A binder for the bacterial molybdopterin synthase sulfur carrier subunit faces a mixed chemical problem. The site sets aromatic and aliphatic side chains, which favor burial, beside an acidic loop whose charges need water or polar partners. The binder here is a nanobody, altered one mutant at a time, and each mutant is compared with the template, the best design so far. All structures and binding outcomes come from computational prediction, not from measurement.

Target sequence: MKINLIFYAVLQETISEDPLLLEVKKDCTAEQVLELLAEKFPQAAPILKSTRLANEDEYVGKQTLLIEGAEYCLIPPVSGG

Starting nanobody: QVQLQESGGGLVQPGGSLRLSCAASGSITPLNEVGWYRQAPGKQREPVAISDIYGILTYAEPVKGRFTISRDNAQNKVYLQMNSLKPEDTAVYYCWLYKLIRRTESWGQGTQVTVSS

Predicted structure:
């Protein structure tokens, strides 16, 4: 299935300023997407450990199944100065 | 489309205080940035106070220590407490909301604040 990923804050620098279309397995969870991104972008792996996914309205739980064709934002922790 | 409406502006003497309110027609969520901008006569619109999705507050230098932004997501309202007002604070004040995932801005119509003797 395909999902669109939008990166916030430092993840724009470490992954991409532009949205990323990602193909993932059917019944993929938010946690599994974070793991896949950490493998694909090793330079972002430390940040991704504390990163959360959000949809338009709210943060997505780690075990939540993602929706085909939906958009999700990756929101890293507040980085120290 | 979120619609924003400001209230609470008016005429006040130097040293006085005003509290601006902004009502949103839709939900304000923690995933929205909210804030206040102002535009003085003959000047460009400038940011005054911004609350980001982390709850970090950023203020323009001329207003630091005098202005406080807050929000009430349950009531879909944003506030600006303005203390120790100066004539240079005279401007139209605009409520602003940014939807992170949609990358869209919403603006209020503005409320006039006039600080004069």

Numbering runs sequentially along each chain, without an antibody scheme. Every change is in the nanobody, and the residues it is said to touch belong to the target.

What does I53T/L100F do? Ile53 in CDR2 and Leu100 in CDR3 both rest on the target's Tyr8 and Ile75, and Leu100 also meets Cys73. Computed binding drops sharply, and the mutant has no reliable pose. Either a small polar threonine or a bulky phenylalanine could disrupt this hydrophobic patch.

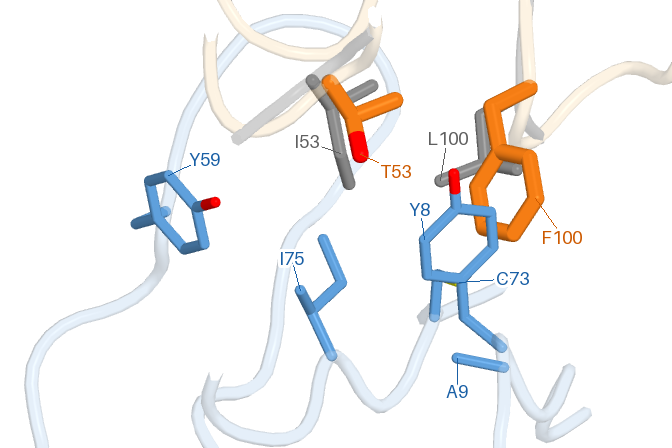
L100F/I53T overlaid on the template's pose near target Tyr8, Cys73 and Ile75, with old side chains gray, new ones orange and target residues blue. The close-ups each come from a single predicted structure, whose polar contacts are dashed; some don't hold up in repeat predictions, and the text doesn't count them.

How does P30R/L100I fare? Pro30 in CDR1 has no lasting contact, while Leu100 touches Tyr8, Cys73 and Ile75. The pair is predicted to strengthen binding and becomes the template. Arg30 reaches the target's Tyr59, and Ile100 keeps Tyr8 and Ile75. A positive charge may suit the acidic loop, though either change could be responsible.

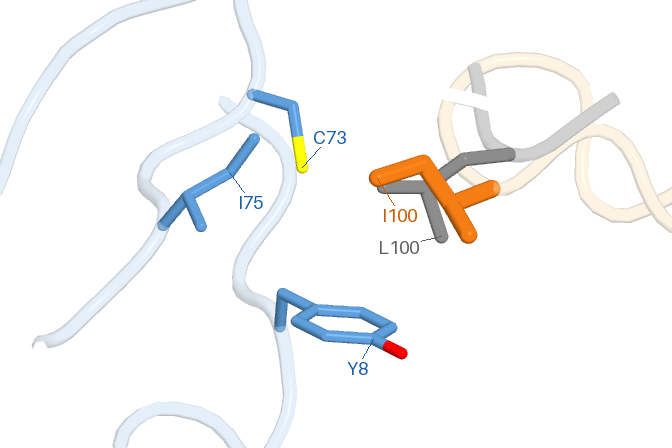
L100I beside target Tyr8, Cys73 and Ile75.

What follows from T29L/Y54F? Thr29 in CDR1 grazes Glu56 and Asp57. Tyr54 in CDR2 lies against Tyr8, Ile75, Pro77 and Val78 and hydrogen-bonds to the backbone of Pro76. Computed binding goes down. Phe54 retains much of the packing but lacks the hydroxyl for that bond, a plausible cost. Leu29 makes no stable contact, and the binder's Leu31 loses Ala54 and Asp57.

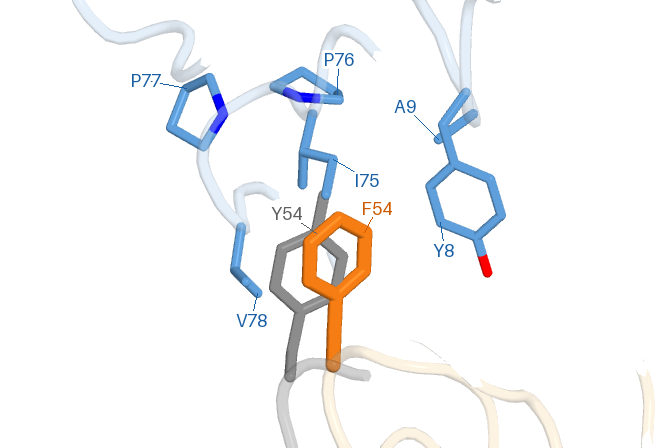
Y54F among target Tyr8, Ile75, Pro76, Pro77 and Val78.

What happens with Y54D/R103Y? Tyr54 supplies its ring and its bond to Pro76, while Arg103 in CDR3 hydrogen-bonds to the backbone of Glu17. The changes are expected to reduce affinity greatly, and no dependable pose emerges. Aspartate would put a charge against nonpolar residues, though losing the arginine may also matter.

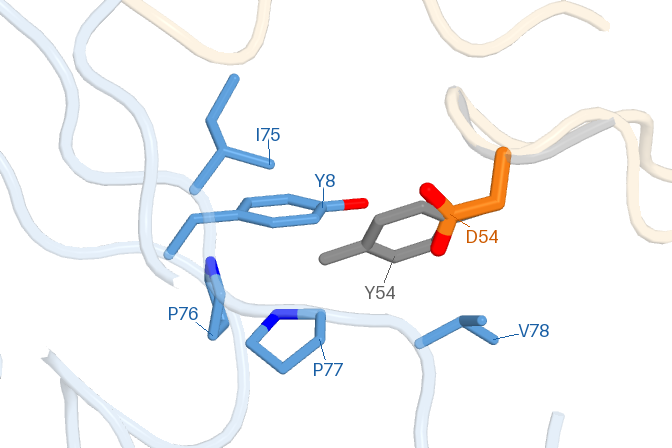
Y54D overlaid on the template's pose near target Tyr8, Ile75 and Val78.

How does I53M/Y54L behave? Both original residues cover Tyr8 and Ile75, with Tyr54 extending to Pro76, Pro77 and Val78. The mutant is predicted to weaken binding severely, and its placement is uncertain. Both replacements are hydrophobic, which suggests that CDR2 also needs a particular shape or the tyrosine's hydrogen bond.

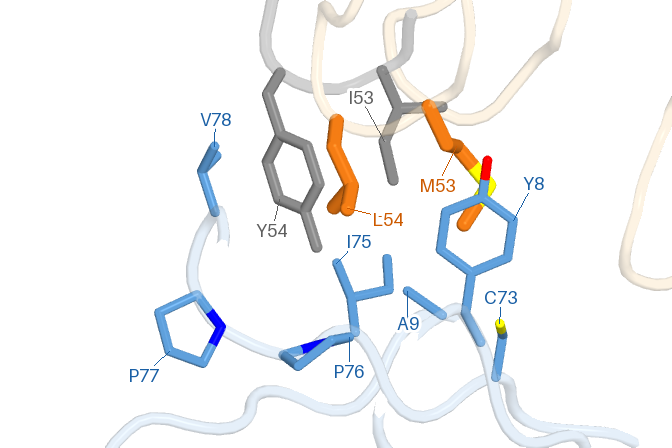
Y54L/I53M near target Tyr8, Ile75 and Val78.

What comes of I100W/I101M in CDR3? Ile100 touches Tyr8 and Ile75, and Ile101 touches Asn55, Glu56 and Cys73. Computed binding falls. Trp100 spreads over Ile6, Phe7, Tyr8 and Cys73, and Met101 adds Glu71 and Tyr72. However, the binder's Glu33 loses its hydrogen bond to Tyr8, and its Leu31 leaves Tyr59. The added bulk may shift the neighboring loop.

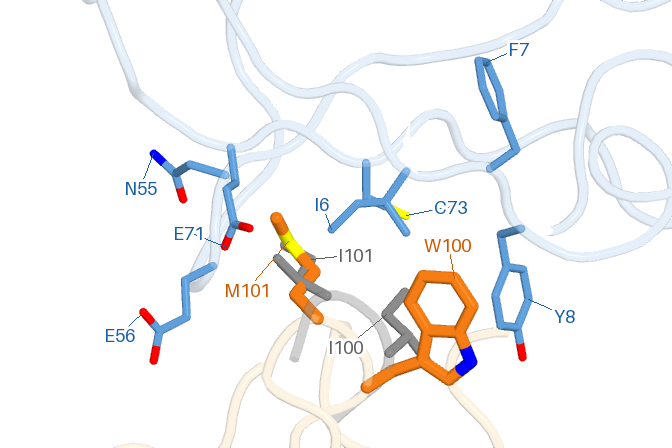
I101M/I100W near target Ile6, Tyr8, Glu56 and Cys73.

What about R103Q alone? Arg103 donates a hydrogen bond to the backbone of Glu17. Predicted binding is essentially unchanged, and the template stays. Gln103 leans on Ile6 instead, so the arginine's charge and bond appear dispensable in this setting.

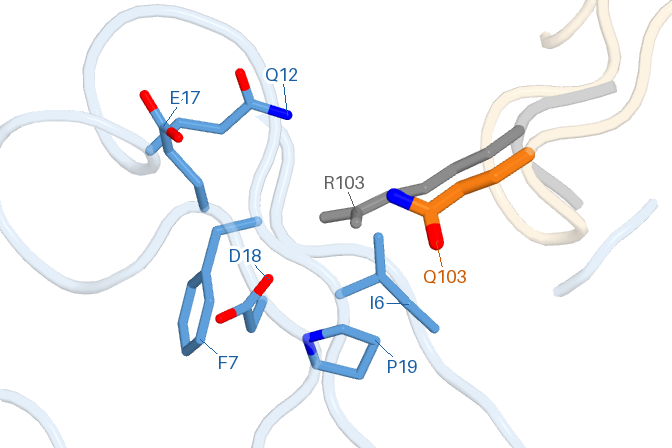
R103Q near target Ile6 and Glu17.

Where does L31M/N32S in CDR1 lead? Leu31 sits against Ala54, Asp57, Glu58 and Tyr59, while Asn32 has no regular partner. The pair is expected to enhance affinity and is carried forward. Met31 adds Glu56 and Ile75, perhaps because its flexible chain follows the surface better, though an indirect effect of the noncontacting Ser32 is possible. The binder's Thr29 gains a bond to the Glu56 backbone and its Arg103 meets Pro19, while its Lys99 loses a salt bridge to Glu56 and its Ile100 leaves Ile75.

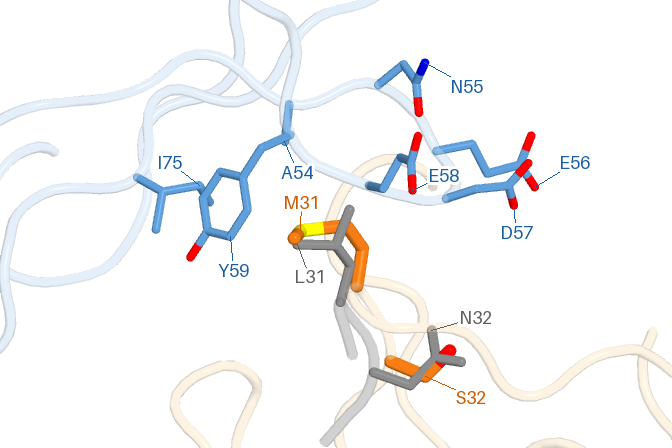
L31M/N32S beside target Ala54 through Tyr59 and Ile75.

What is the effect of I53L/R103I? Ile53 contacts Tyr8 and Ile75, and Arg103 now lies along Ile6 and Pro19. The changes are predicted to weaken binding. Leu53 keeps the same partners, but Ile103 only brushes its own, and the binder's Met31 loses Glu58. Altered branching at 53 or shorter reach at 103 could explain this.

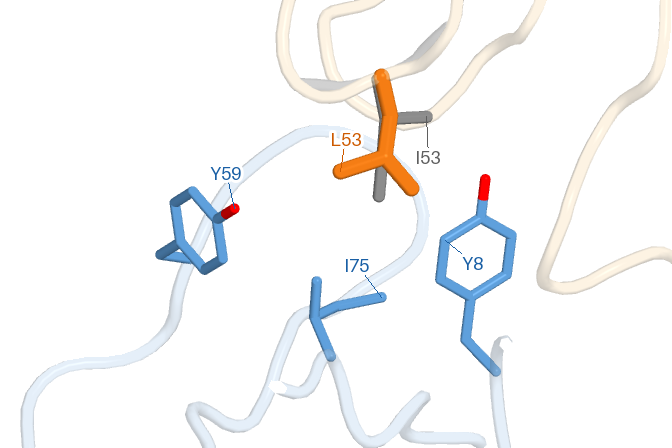
I53L near target Tyr8, Tyr59 and Ile75.

How does I53R compare? The isoleucine it replaces nestles against Tyr8 and Ile75. Computed binding goes down steeply, with no trustworthy pose. Although the target has acidic residues nearby, this spot is nonpolar, and a long charged side chain is probably hard to bury there.

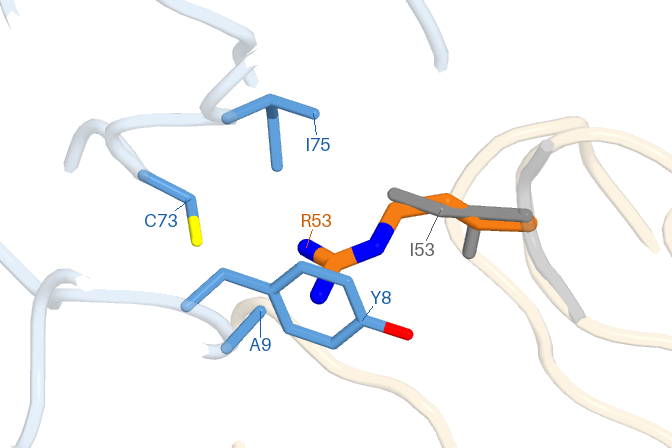
I53R overlaid on the template's pose near target Tyr8 and Ile75.

What does M31L/Y54F bring? Met31 spans Ala54, Glu56 through Tyr59, and Ile75, while Tyr54 covers the Tyr8 patch and bonds to Pro76. The pair is expected to reduce affinity substantially. Leu31 holds only Ala54 and Glu58, Phe54 loses Pro76 and Pro77, and the binder's Thr29 gives up its bond to Glu56. Both loops seem to loosen.

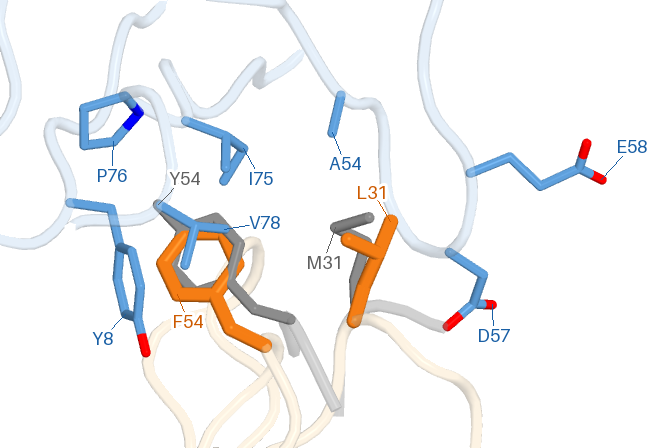
M31L/Y54F near target Tyr8, Ala54, Glu58 and Pro76.

And Y54L by itself? Tyr54 touches Tyr8, Ile75, Pro77 and Val78, besides bonding to Pro76. A large fall in binding is predicted. Leu54 reaches only Tyr8 and Val78, and the binder's Met31 slips off Glu58. This isolates position 54, where leucine apparently cannot replace the broad ring and its hydroxyl.

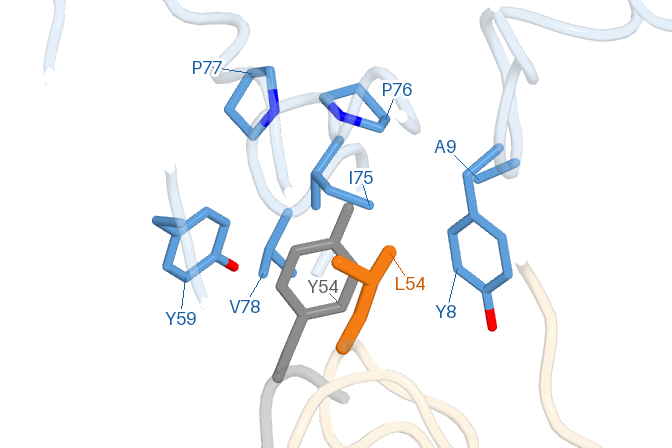
Y54L near target Tyr8 and Ile75 through Val78.

What does I101M do alone? In this template, Ile101 touches Asn55, Glu56 and Tyr72. Computed binding goes up, and the mutant becomes the template. Met101 keeps those partners and adds Glu71 and Cys73, probably because an unbranched chain reaches farther along the strand. The binder's Arg103 trades Pro19 for a bond to the Phe7 backbone. In hindsight, tryptophan is the likelier liability in I100W/I101M, although that template differed.

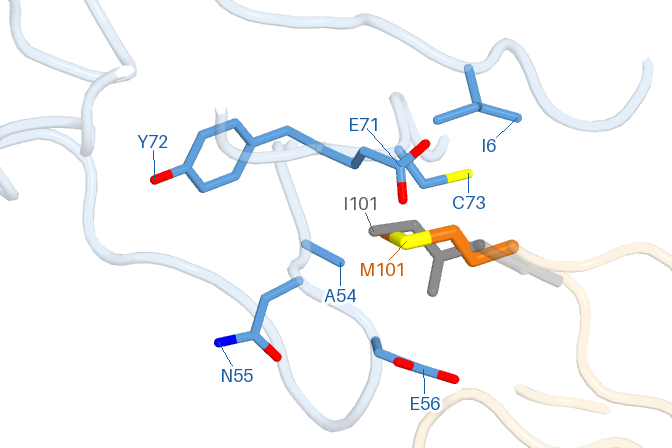
I101M among target Asn55, Glu56, Glu71, Tyr72 and Cys73.

How is M101Y received? Met101 lies between Asn55 and Glu56 and the strand from Glu71 to Cys73. The change is predicted to weaken binding markedly. Tyr101 hydrogen-bonds to the Glu71 backbone but loses Tyr72 and Cys73, and the binder's Arg102 loses its salt bridge with Glu56. A rigid ring seems to fit poorly despite the new bond.

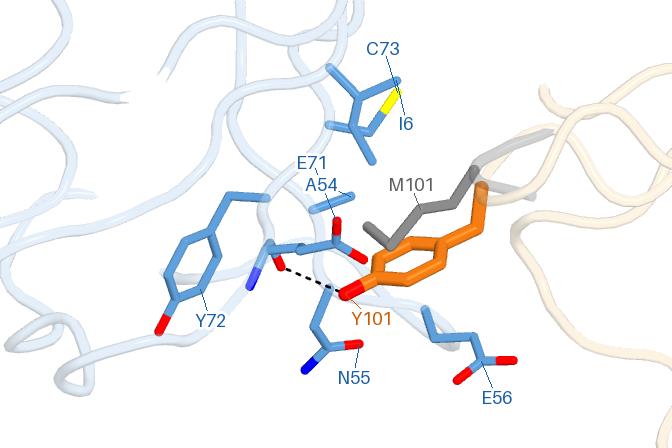
M101Y near target Glu56, Glu71, Tyr72 and Cys73.

What results from M31Y/M101S? Met31 covers the acidic loop and Ile75, while Met101 links Asn55 and Glu56 to the strand bearing Cys73. Expected affinity is far lower, and the complex cannot be placed with confidence. Tyrosine may crowd its site, serine may leave a gap, or both.

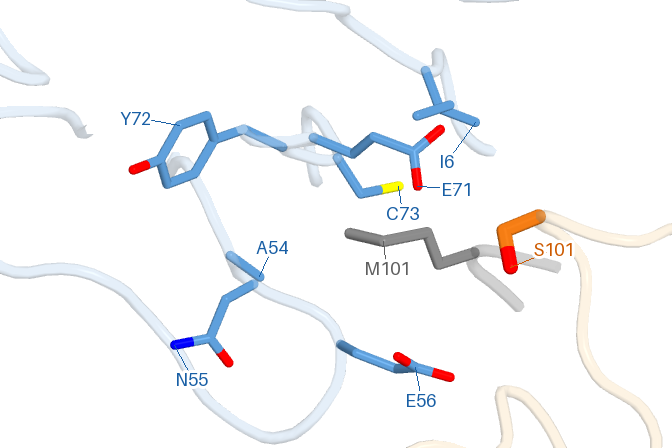
M101S overlaid on the template's pose near target Asn55, Glu56 and Cys73.

What about M31V? Met31 stretches from Ala54 across the acidic loop to Tyr59 and Ile75. Computed binding goes down a long way. Val31 touches only Glu56 and Asp57, and the binder's Arg30 loses its backbone hydrogen bond with Asp57, although its Ile100 picks up Cys73. Valine is probably too short to keep CDR1 seated.

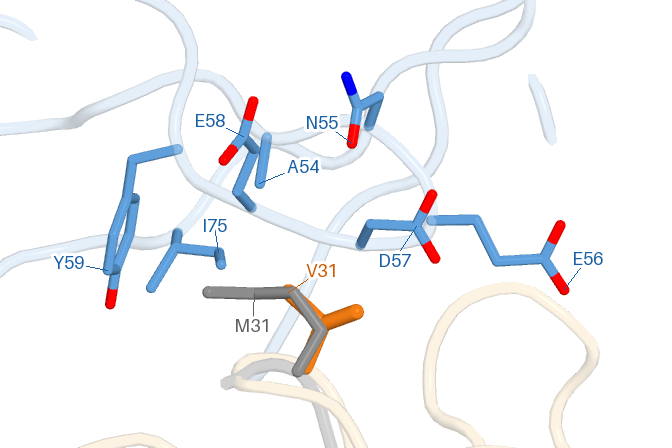
M31V beside target Ala54 through Tyr59 and Ile75.

How does R30Y/R103D turn out? Arg30 pairs backbone to backbone with Asp57 and rests on Glu58 and Tyr59, while Arg103 bonds to the backbones of Phe7 and Glu17. The pair is expected to reduce affinity strongly. Tyr30 keeps only the backbone bond, and Asp103 has no lasting contact. The binder's Met31 loses Asp57 and Glu58, and its Tyr54 loses Pro77. Removing positive charges and adding a negative one plausibly hurts against this acidic surface.

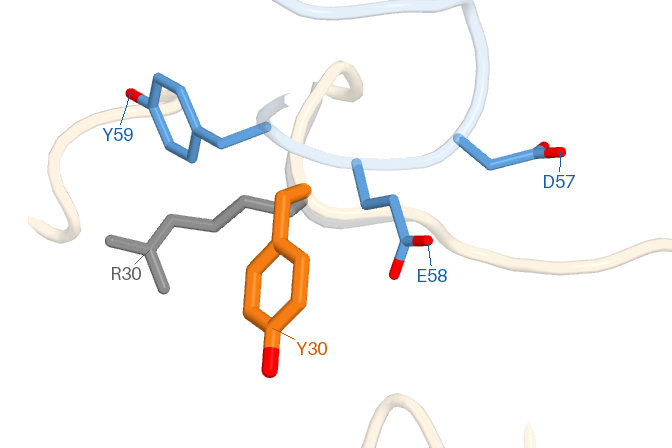
R30Y beside target Asp57, Glu58 and Tyr59.

What happens with R30Q/M31K? Arg30 holds Asp57, Glu58 and Tyr59, and Met31 covers that loop along with Ala54 and Ile75. The mutant is predicted to weaken binding greatly. Gln30 disengages, and Lys31 keeps Ala54, Glu56, Tyr59 and Ile75 but misses Asp57 and Glu58. Moving the positive charge along by one position may cost packing while partly burying the lysine.

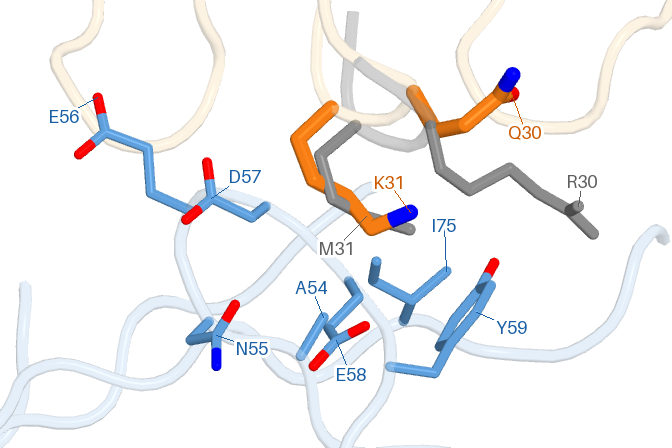
M31K/R30Q beside target Ala54 through Tyr59 and Ile75.

The best design overall carries P30R/L31M/N32S/L100I/I101M. It has a confidently modelled interface and is predicted to bind far better than the starting nanobody.

Final sequence: QVQLQESGGGLVQPGGSLRLSCAASGSITRMSEVGWYRQAPGKQREPVAISDIYGILTYAEPVKGRFTISRDNAQNKVYLQMNSLKPEDTAVYYCWLYKIMRRTESWGQGTQVTVSS

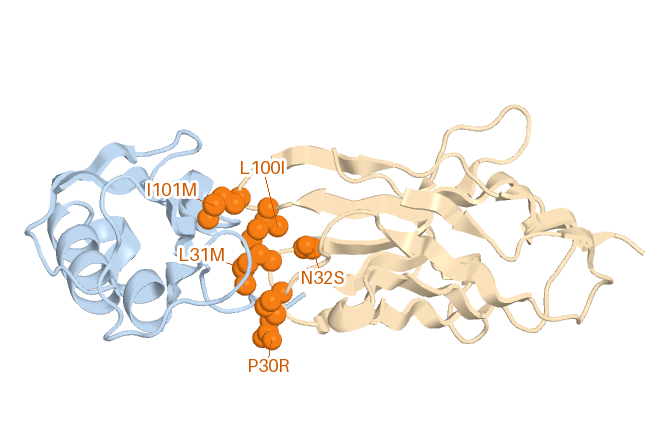
The final complex, with the target pale blue, the binder pale orange and side chains that differ from the start as orange spheres.

For this target, the predictions favor a close hydrophobic fit over its Tyr8 and Ile75. The binder supplies this with isoleucine at 53 and tyrosine at 54, whose hydrogen bond to the Pro76 backbone is absent or unsupported in every replacement tried. Isoleucine at 100 also touches Tyr8, and mutants with aromatic residues there fare worse, though always alongside another change. Long, flexible, uncharged methionines are favored at binder positions 31 and 101, one across the target's acidic loop and the other reaching its Glu71, Tyr72 and Cys73.

Around this core, the models favor keeping the binder's Arg30 against Asp57 through Tyr59, while its position 103 accepts arginine or, in an earlier template, glutamine. The binder's Glu33 bonds to Tyr8, and its Arg102 forms salt bridges with Glu56 and Glu71, but neither is tested by a change. The clearest things to avoid are arginine at 53, loss of the tyrosine at 54, a short side chain at 31 and a rigid ring at 101.